# Mutating a nanobody against the phosphocarrier protein HPr

The target is the phosphocarrier protein HPr from Clostridium: MEKKLILKAENGIHARPAANIATLCNKFKSDIKLNGCNCKSIMNLMSSGIKKGQEITIVTSGEDEKEAMDALVELLNTLD

The starting binder is a nanobody (VHH): QVQLVESGGGVVQPGRSLRLSCAASGFTLEFFTMGWYRQAPGKQRELVASIVGFLGNLNYADSVKGRFTISRDNSKNTMYLQMNSLKPEDTAVYYCAKSLYPDDDEYLYWGQGTQVTVSS

The predicted pose of the binder on its target:
């Protein structure tokens, strides 16, 4: 599955958001990527360079890909 | 399939307490914004309390602050509303709801409701 959204988090994906995203994504069996970065890796997320106002392309692939997508979209839209 | 089943309603005297439960199935409750709403006869449905997604920030309507506590037990996939110091004005059907954020044309997913009646 693929979805696009605009990141609203004021400080982009730094250490705290990256940890929250990785924790959530590691609860799913699916492969999950943000702009091609592995969402299960805090280091890959922090190196993504995604900032407020940038478009994020989310890709989920696997058995639980739909719930993974919906959960991650919810999290990204609720980050500060 | 998403299902929400409310329970714990009843008839109680003013000043007493009730605890409502919302058992969720077909999705992981922890990951989504969840809320308790209520509807009194002849009135519009109103938000009472919510838990915002995976991060878990809490919100309360002014009319219930300090009296009601929303919580969840993720191991049981269940949300709760602890209602203390109940007043006749709290009489309503109480619904749990799952937000379908961020989809603009999505609706809240609702349970069947549980009746709470506060009368002397």
């Amino acid at each position: 599955m693929e979805k696009k959204l605009i990141l609203k988090a004021e400080n982009g994906i730094h250490a705290r958001p990256a940890a929250n995203i990785a924790t959530l994504c590691n609860k799913f069996k699916s492969d999950i990527k943000l702009n091609g970065c592995n969402c299960k890796s805090i280091m890959n997320l922090m190196s993504s360079g995604i900032k407020k106002g940038q478009e994020i392309t989310i890709v989920t692939s696997g058995e639980d890909e739909k719930e993974a997508m919906d959960a991650l979209v919810e999290l990204l839209n609720t980050l500060d | 399939q998403v299902q929400l089943v409310e329970s714990g309603g009843g008839v109680v005297q003013p000043g007493r307490s009730l605890r409502l439960s919302c058992a969720a199935s077909g999705f992981t409750l922890e990951f989504f914004t969840m809320g308790w709403y209520r509807q009194a006869p002849g009135k519009q449905r109103e938000l009472v309390a919510s838990i915002v997604g995976f991060l878990g920030n809490l919100n309360y309507a002014d009319s219930v602050k300090g009296r009601f506590t929303i919580s969840r037990d993720n191991s049981k996939n269940t949300m709760y509303l602890q209602m203390n110091s109940l007043k006749p004005e709290d009489t309503a059907v109480y619904y749990c709801a799952k937000s379908l954020y961020p989809d603009d044309d999505e609706y809240l997913y609702w349970g069947q409701g549980t009746q709470v009646t506060v009368s002397s």

The nanobody sits on a helical face of HPr, where a hydrophobic patch (Leu24, Phe28, Ala71, Leu75) lies beside an acidic row (Glu67, Asp70, Glu74). Of its binding loops, CDR1 spans both features, CDR2 covers part of the patch, and CDR3 rests near HPr's Val73 and Asn77. Residues are numbered sequentially along each chain, not by an antibody scheme.

All structures and binding effects here are computed, and none is measured. Each candidate is built on and compared with the template, the best design so far.

## Candidate 1

The mutations p.Gly53His + p.Phe54Val change neighbours in CDR2. Gly53 only grazes HPr's Glu74, while Phe54 lies against HPr's Thr23, Leu24, Lys27 and Leu75.

The pair is predicted to be severely damaging, and no reliable binding pose emerges. Valine may be too small to replace the ring, or histidine too bulky for the glycine's place.

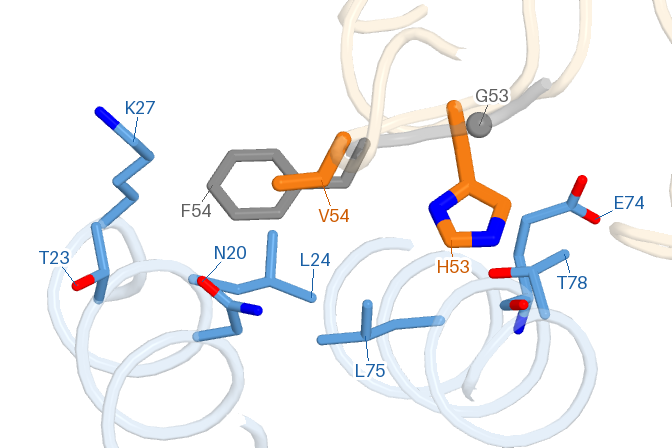
p.Gly53His + p.Phe54Val laid onto the template's pose, with old side chains gray, new ones orange, and HPr residues including Leu24, Lys27 and Glu74 blue. Here and below, any dashes link polar atoms that lie close in one sampled model; some don't hold up in repeat predictions, and the text doesn't count them.

## Candidate 2

On its own, p.Phe54Leu replaces the ring that covers HPr's Thr23, Leu24, Lys27 and Leu75.

It comes out far behind in the prediction, without a dependable pose. Leucine is still hydrophobic, so this spot probably needs the reach and flat face of a phenyl ring too.

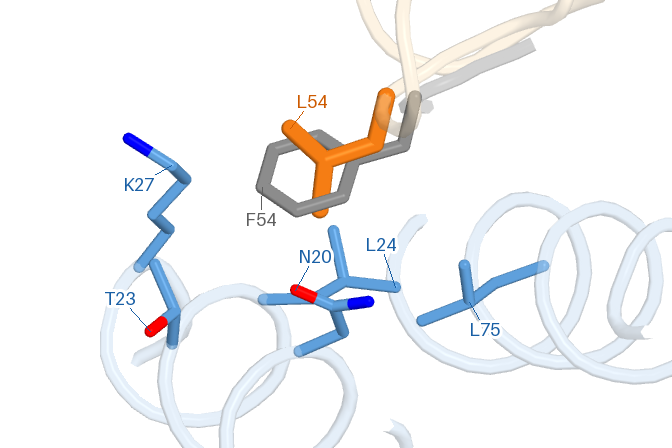
p.Phe54Leu beside HPr's Thr23, Leu24, Lys27 and Leu75.

## Candidate 3

In CDR1, p.Phe27Arg puts a positive charge where phenylalanine just brushes HPr's Glu67.

The mutation is predicted to weaken binding. The arginine forms a salt bridge with HPr's Asp70, and binder Glu30 gains one with HPr's Lys27, but binder Thr28 loses its hydrogen bonds to HPr's Glu67. The ring may support the loop's shape in a way that new charge pairs cannot make up for.

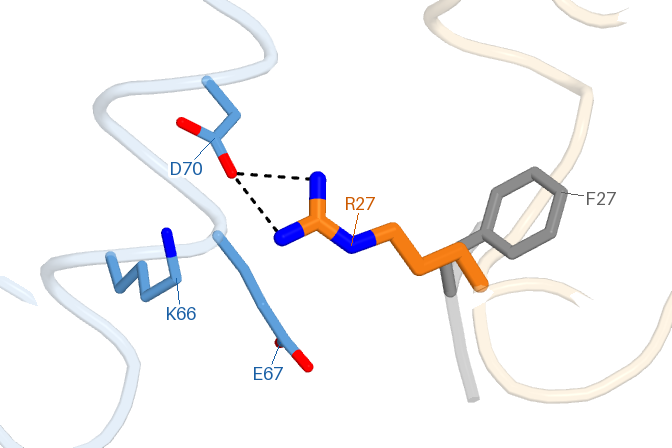
p.Phe27Arg near HPr's Lys66, Glu67 and Asp70.

## Candidate 4

Next comes p.Gly53Arg + p.Tyr101Ile. Gly53 has marginal contact with HPr's Glu74, and Tyr101, in CDR3, rests on HPr's Glu74 and Asn77.

This candidate is far inferior by the score and cannot be placed with confidence. Both replacements of Gly53 are large, hinting at a shortage of room, but neither is tested alone.

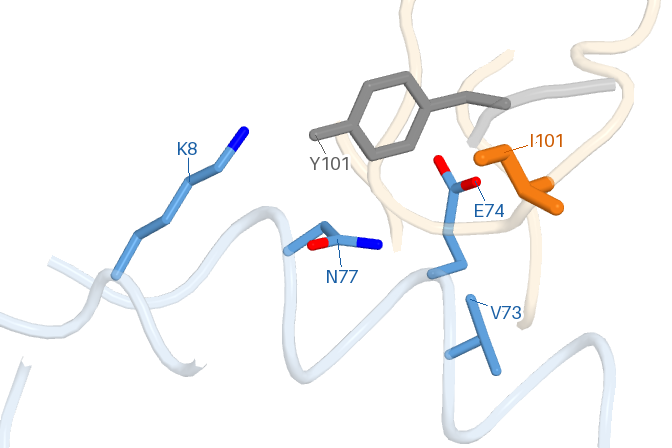
p.Tyr101Ile laid onto the template's pose, near HPr's Val73, Glu74 and Asn77.

## Candidate 5

With p.Glu30Val, CDR1 exchanges an acid that lightly touches HPr's Lys27 for a small hydrophobic residue.

The change is predicted to be damaging. Valine makes no lasting contact with the target. The contacts explain little, though attraction between glutamate and the lysine may count even at a distance.

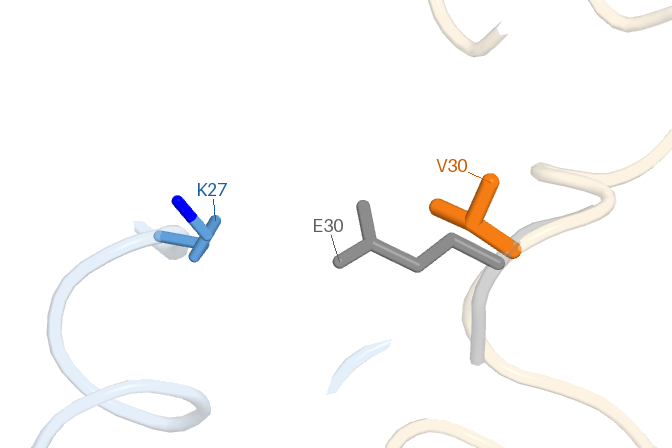
p.Glu30Val with HPr's Lys27.

## Candidate 6

The set p.Thr28Lys + p.Glu30Ser + p.Pro102Val spans CDR1 and CDR3. Thr28 hydrogen-bonds to HPr's Glu67 through backbone and side chain, Glu30 skims HPr's Lys27, and Pro102 leans on HPr's Val73.

Together they are predicted to weaken binding sharply, leaving no trustworthy pose. Losing the hydroxyl, the negative charge or the proline's stiffness could each contribute.

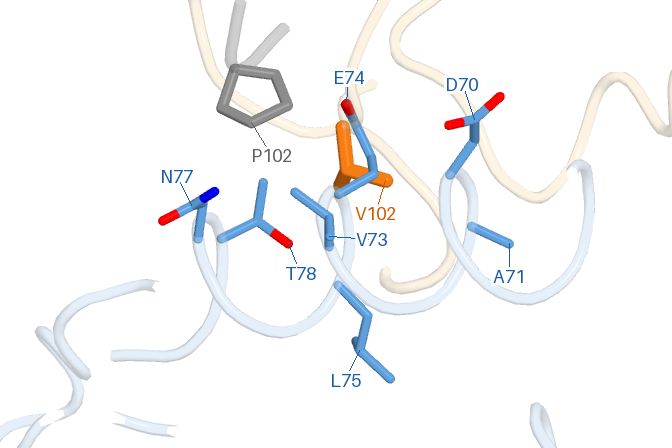
p.Pro102Val laid onto the template's pose, by HPr's Asp70, Val73 and Glu74.

## Candidate 7

Here p.Tyr101Asn swaps the ring lying on HPr's Glu74 and Asn77 for a small amide.

The swap is predicted to be tolerated, scoring about level with the template, which stays in place. Asparagine makes only faint contact with HPr's Lys3 and Val73, so the tyrosine's packing seems dispensable in this design.

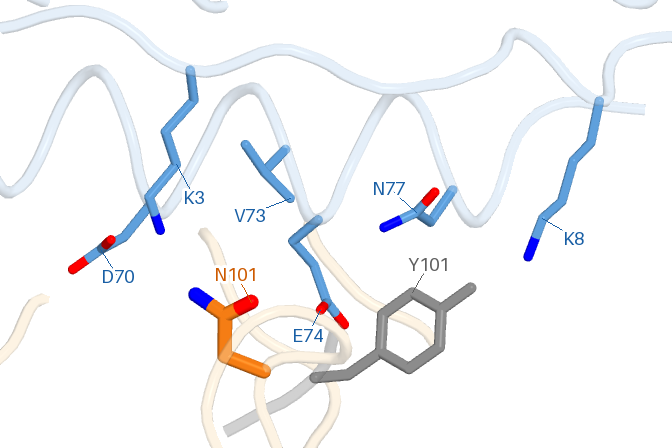
p.Tyr101Asn among HPr's Lys3, Val73, Glu74 and Asn77.

## Candidate 8

In CDR2, p.Leu55Asn alters a side chain nestled against HPr's Asn20, Leu75 and Leu79.

It comes out behind in the prediction, and its pose is uncertain. Asparagine is close to leucine in size but polar, which likely suits these mostly greasy surroundings poorly.

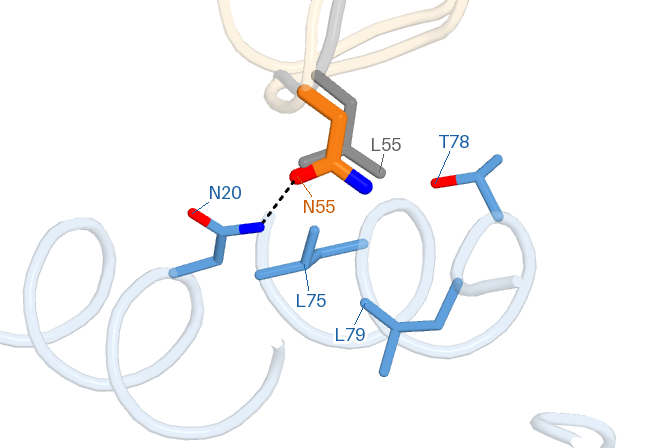
p.Leu55Asn beside HPr's Asn20, Leu75 and Leu79.

## Candidate 9

The mutation p.Asp105Gln removes a negative charge from a CDR3 position with no stable target contact.

It is predicted to be advantageous, and this candidate becomes the template. Glutamine makes no stable contact either, but binder Phe32 now packs against HPr's Glu74, and binder Ser99 hydrogen-bonds to that same residue. The effect looks indirect: the loop may settle differently, or be less repelled by an acidic surface.

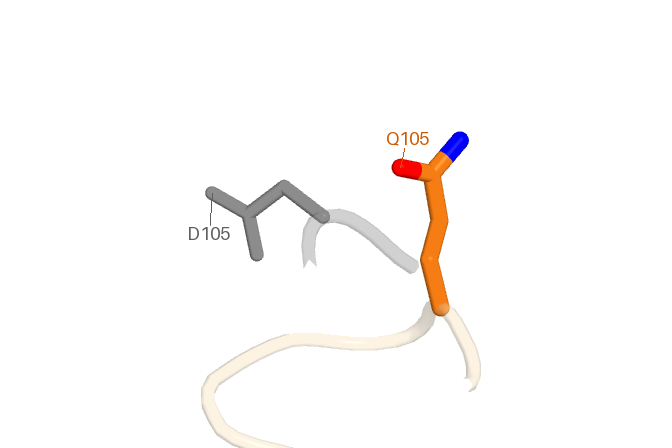
p.Asp105Gln with the old binder laid onto the new pose and no HPr residue close enough to draw.

## Candidate 10

This candidate carries p.Thr28Lys + p.Leu58Ile + p.Asp104Gln. In the current template, neither Thr28 nor Leu58 holds a steady contact, and Asp104 just reaches HPr's Leu5 and Lys8.

The trio is predicted to strengthen binding, and all of it is carried forward. Gln104 packs against HPr's Leu5, Ile6, Lys8 and Asn77. Its side chain hydrogen-bonds to the target's Ile6 backbone and Asn77, and its own backbone bonds to the target's Lys8. Binder Tyr101 also gains contact with HPr's Thr78, while Lys28 and Ile58 stay out of the interface.

Glutamine is longer than aspartate and can donate hydrogen bonds as well as accept them. That makes it a plausible source of the gain, though it is not isolated here.

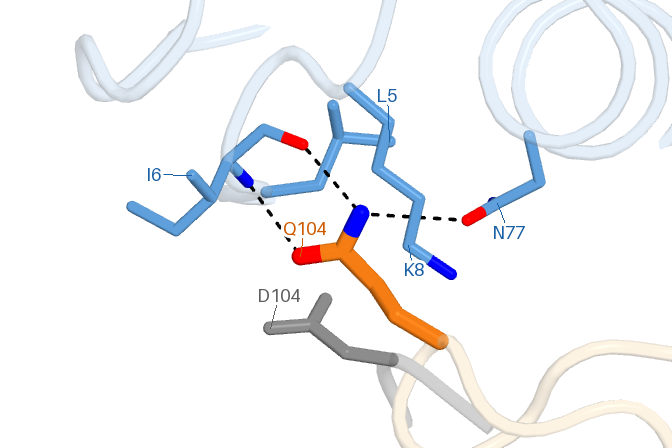
p.Asp104Gln with HPr's Leu5, Ile6, Lys8 and Asn77.

## Candidate 11

Now the mutations are p.Lys28Ser + p.Glu30Arg + p.Gln104Asp. Lys28 has no regular partner, Glu30 grazes HPr's Lys27, and Gln104 bonds to HPr's Ile6, Lys8 and Asn77.

The result is far inferior by the score, with no convincing pose. Aspartate probably cannot sustain the glutamine's bonds, and arginine may repel HPr's Lys27.

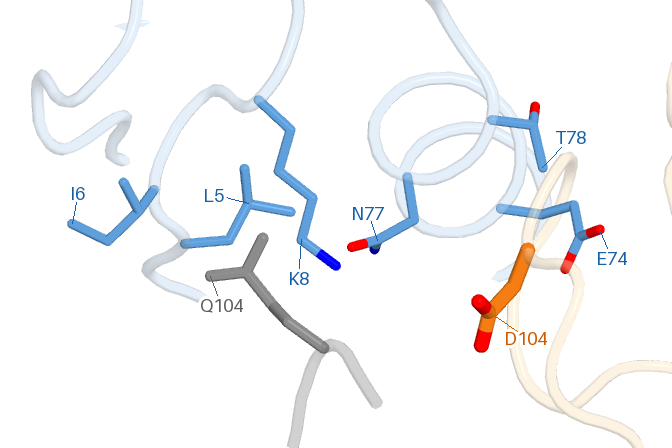
p.Gln104Asp laid onto the template's pose, near HPr's Leu5, Ile6, Lys8 and Asn77.

## Candidate 12

The mutations p.Phe32Val + p.Ser99Tyr + p.Tyr101Phe surround HPr's Glu74. Ser99 hydrogen-bonds to it, Phe32 packs against it and HPr's Asp70, and Tyr101 covers it along with HPr's Asn77 and Thr78.

The combination is predicted to be highly damaging. Val32 hardly reaches the glutamate, Tyr99 finds no steady partner, and Phe101 lets go of HPr's Thr78. Binder Gln104 also loses its backbone bond to HPr's Lys8 and its packing against HPr's Asn77, suggesting that the disturbance spreads along CDR3.

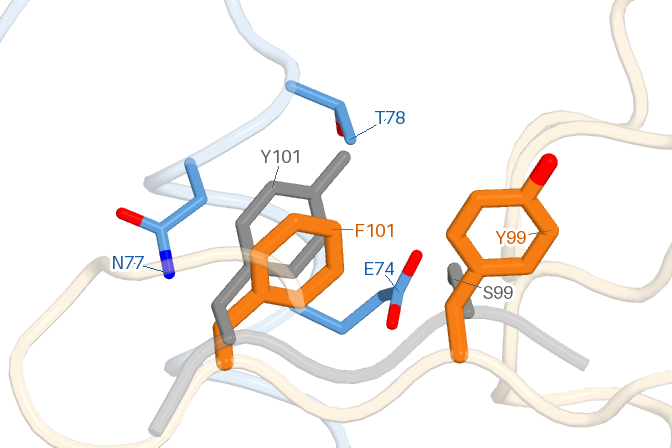
p.Ser99Tyr + p.Tyr101Phe beside HPr's Glu74, Asn77 and Thr78.

## Candidate 13

Both changes in p.Thr33Val + p.Leu55Ile roughly preserve size. Thr33 bonds to HPr's Glu74 through side chain and backbone, and Leu55 now contacts HPr's Asn20 and Leu75.

The pair comes out behind in the prediction. Val33, lacking a hydroxyl, keeps only the backbone bond, and Ile55 retains only HPr's Leu75. Either loss could be responsible.

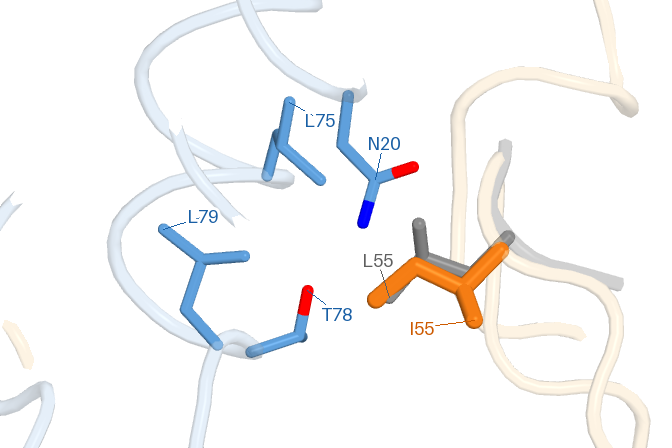
p.Leu55Ile near HPr's Asn20, Leu75, Thr78 and Leu79.

## Candidate 14

With p.Asn57Arg, a long, positive side chain replaces a CDR2 residue that has no persistent target contact.

It is predicted to weaken binding greatly. Arginine hydrogen-bonds to the backbone of HPr's Thr78, but binder Ser99 loses its bond to HPr's Glu74, and binder Gln104 loses its packing against HPr's Leu5 and its bond to HPr's Ile6. Accommodating the arginine may pull CDR3 out of position.

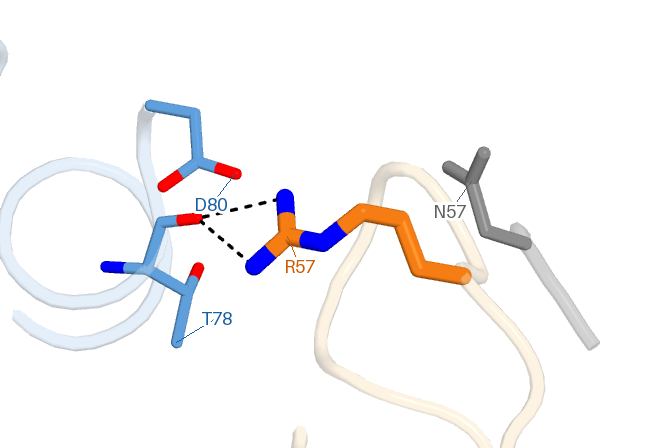
p.Asn57Arg with HPr's Thr78 and Asp80.

## Candidate 15

In CDR3, p.Leu100Lys + p.Glu106Arg adds positive charge. Leu100 only brushes HPr's Glu74, and Glu106 has no steady partner on the target.

This candidate is superior by the score and takes over as the template. The contacts do not explain why: Lys100 still just brushes the glutamate, and Arg106 remains unengaged. Longer-range attraction to HPr's acidic row is a reasonable guess.

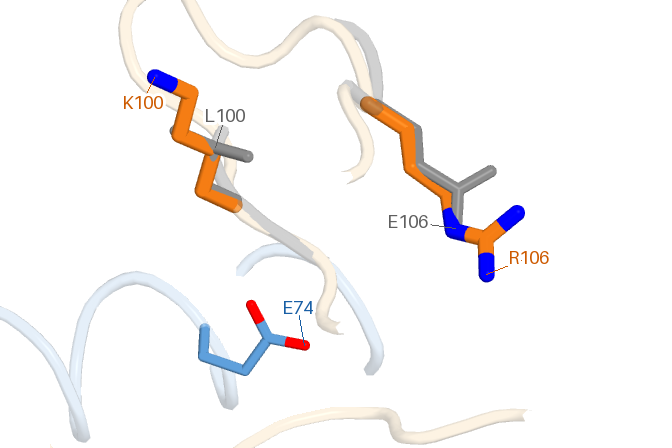
p.Leu100Lys + p.Glu106Arg with HPr's Glu74.

## Candidate 16

The set p.Phe31Arg + p.Phe54His + p.Lys100Tyr changes every binding loop. Phe31 sits among HPr's Leu24, Lys27, Phe28 and Ala71, Phe54 covers HPr's Thr23, Leu24 and Lys27, and Lys100 skims HPr's Glu74.

It falls far behind in the prediction and has no reliable pose. Polar replacements on the hydrophobic patch are a likely cause, although losing the lysine may also matter.

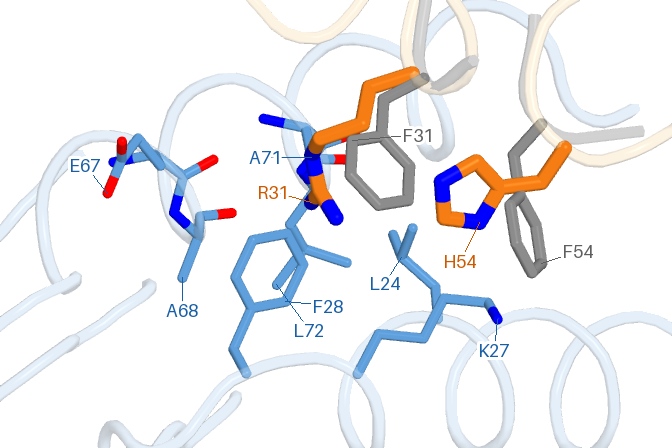
p.Phe31Arg + p.Phe54His laid onto the template's pose, by HPr's Leu24, Lys27, Phe28 and Ala71.

## Candidate 17

In p.Asn57Arg + p.Gln104Asp, the asparagine has no stable contact, whereas the glutamine is hydrogen-bonded to HPr's Ile6, Lys8 and Asn77.

The pair is predicted to be very damaging, and the binder's placement is unresolved. Arg57 alone is costly in candidate 14, so the aspartate's share is unclear.

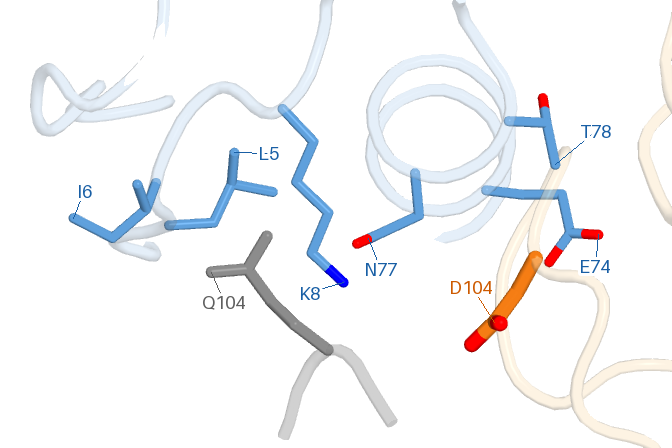
p.Gln104Asp laid onto the template's pose, beside HPr's Ile6, Lys8 and Asn77.

## Candidate 18

Both positions stay hydrophobic in p.Phe31Val + p.Leu55Phe. Phe31 fits against HPr's Leu24, Lys27, Phe28 and Ala71, and Leu55 against HPr's Asn20 and Leu75.

The design is greatly inferior by the score, with no clear pose. Shape seems to matter: valine may leave a gap, the new ring may crowd its site, or both.

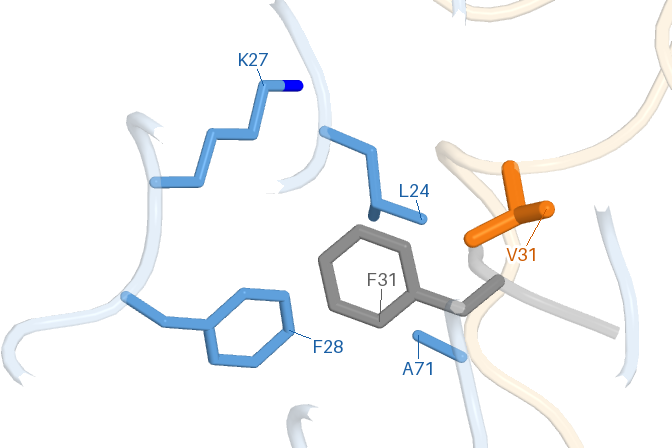
p.Phe31Val with HPr's Leu24, Lys27, Phe28 and Ala71.

## Candidate 19

The pair p.Phe32Ile + p.Ser99Arg replaces the ring resting on HPr's Asp70 and Glu74, and the serine bonded to that glutamate.

It is predicted to weaken binding substantially. Arg99 forms a salt bridge with HPr's Glu74, Ile32 keeps only HPr's Asp70, and binder Pro102 gains HPr's Asp70 and Val73. However, binder Tyr101 loses its packing against HPr's Glu74, Asn77 and Thr78. A bulky residue at position 99 may displace the loop, though the missing ring could also be to blame.

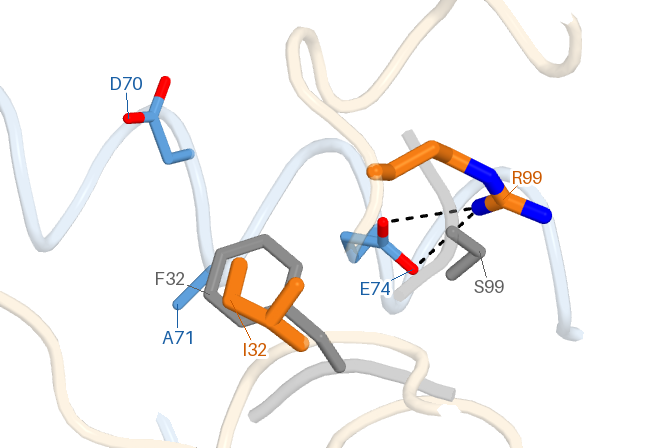
p.Phe32Ile + p.Ser99Arg near HPr's Asp70, Ala71 and Glu74.

## The final design

Candidate 15 is the best overall, far ahead of the start in the prediction and with a confidently modelled interface. It carries p.Thr28Lys + p.Leu58Ile + p.Leu100Lys + p.Asp104Gln + p.Asp105Gln + p.Glu106Arg.

Its sequence is: QVQLVESGGGVVQPGRSLRLSCAASGFKLEFFTMGWYRQAPGKQRELVASIVGFLGNINYADSVKGRFTISRDNSKNTMYLQMNSLKPEDTAVYYCAKSKYPDQQRYLYWGQGTQVTVSS

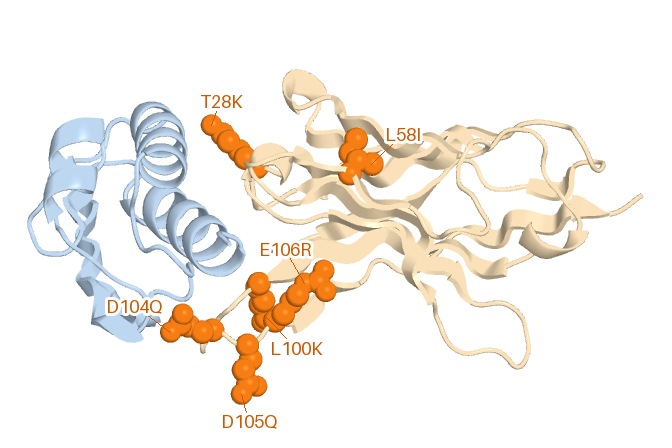
The final complex, with HPr pale blue, the nanobody pale orange, and side chains that differ from the start as orange spheres.

## What HPr wants from a binder

The predictions favor well-fitted hydrophobic side chains on and beside HPr's Leu24 patch: phenylalanine at binder positions 31 and 54, and leucine at 55. Around HPr's Glu74, they favor the binder's Phe32 ring and the small hydroxyl-bearing Thr33 and Ser99. Binder Tyr101 packs here too, although asparagine is tolerated in the starting design. Glutamine at 104 links HPr's Leu5 and Ile6 strand to its helical Asn77, and a less acidic, more positive CDR3 is preferred even without direct contact. Support for positions 31, 32, 33, 99 and 104 comes from contacts and combined mutations, so it is less certain.

The predictions argue against shrinking the Phe31, Phe32 or Phe54 rings, putting polar groups on the patch, removing binder Glu30, or adding bulk at binder positions 53, 57 and 99. They also disfavor gaining a salt bridge or hydrogen bond at the expense of existing contacts, as the designs with arginine at 27, 57 and 99 all do.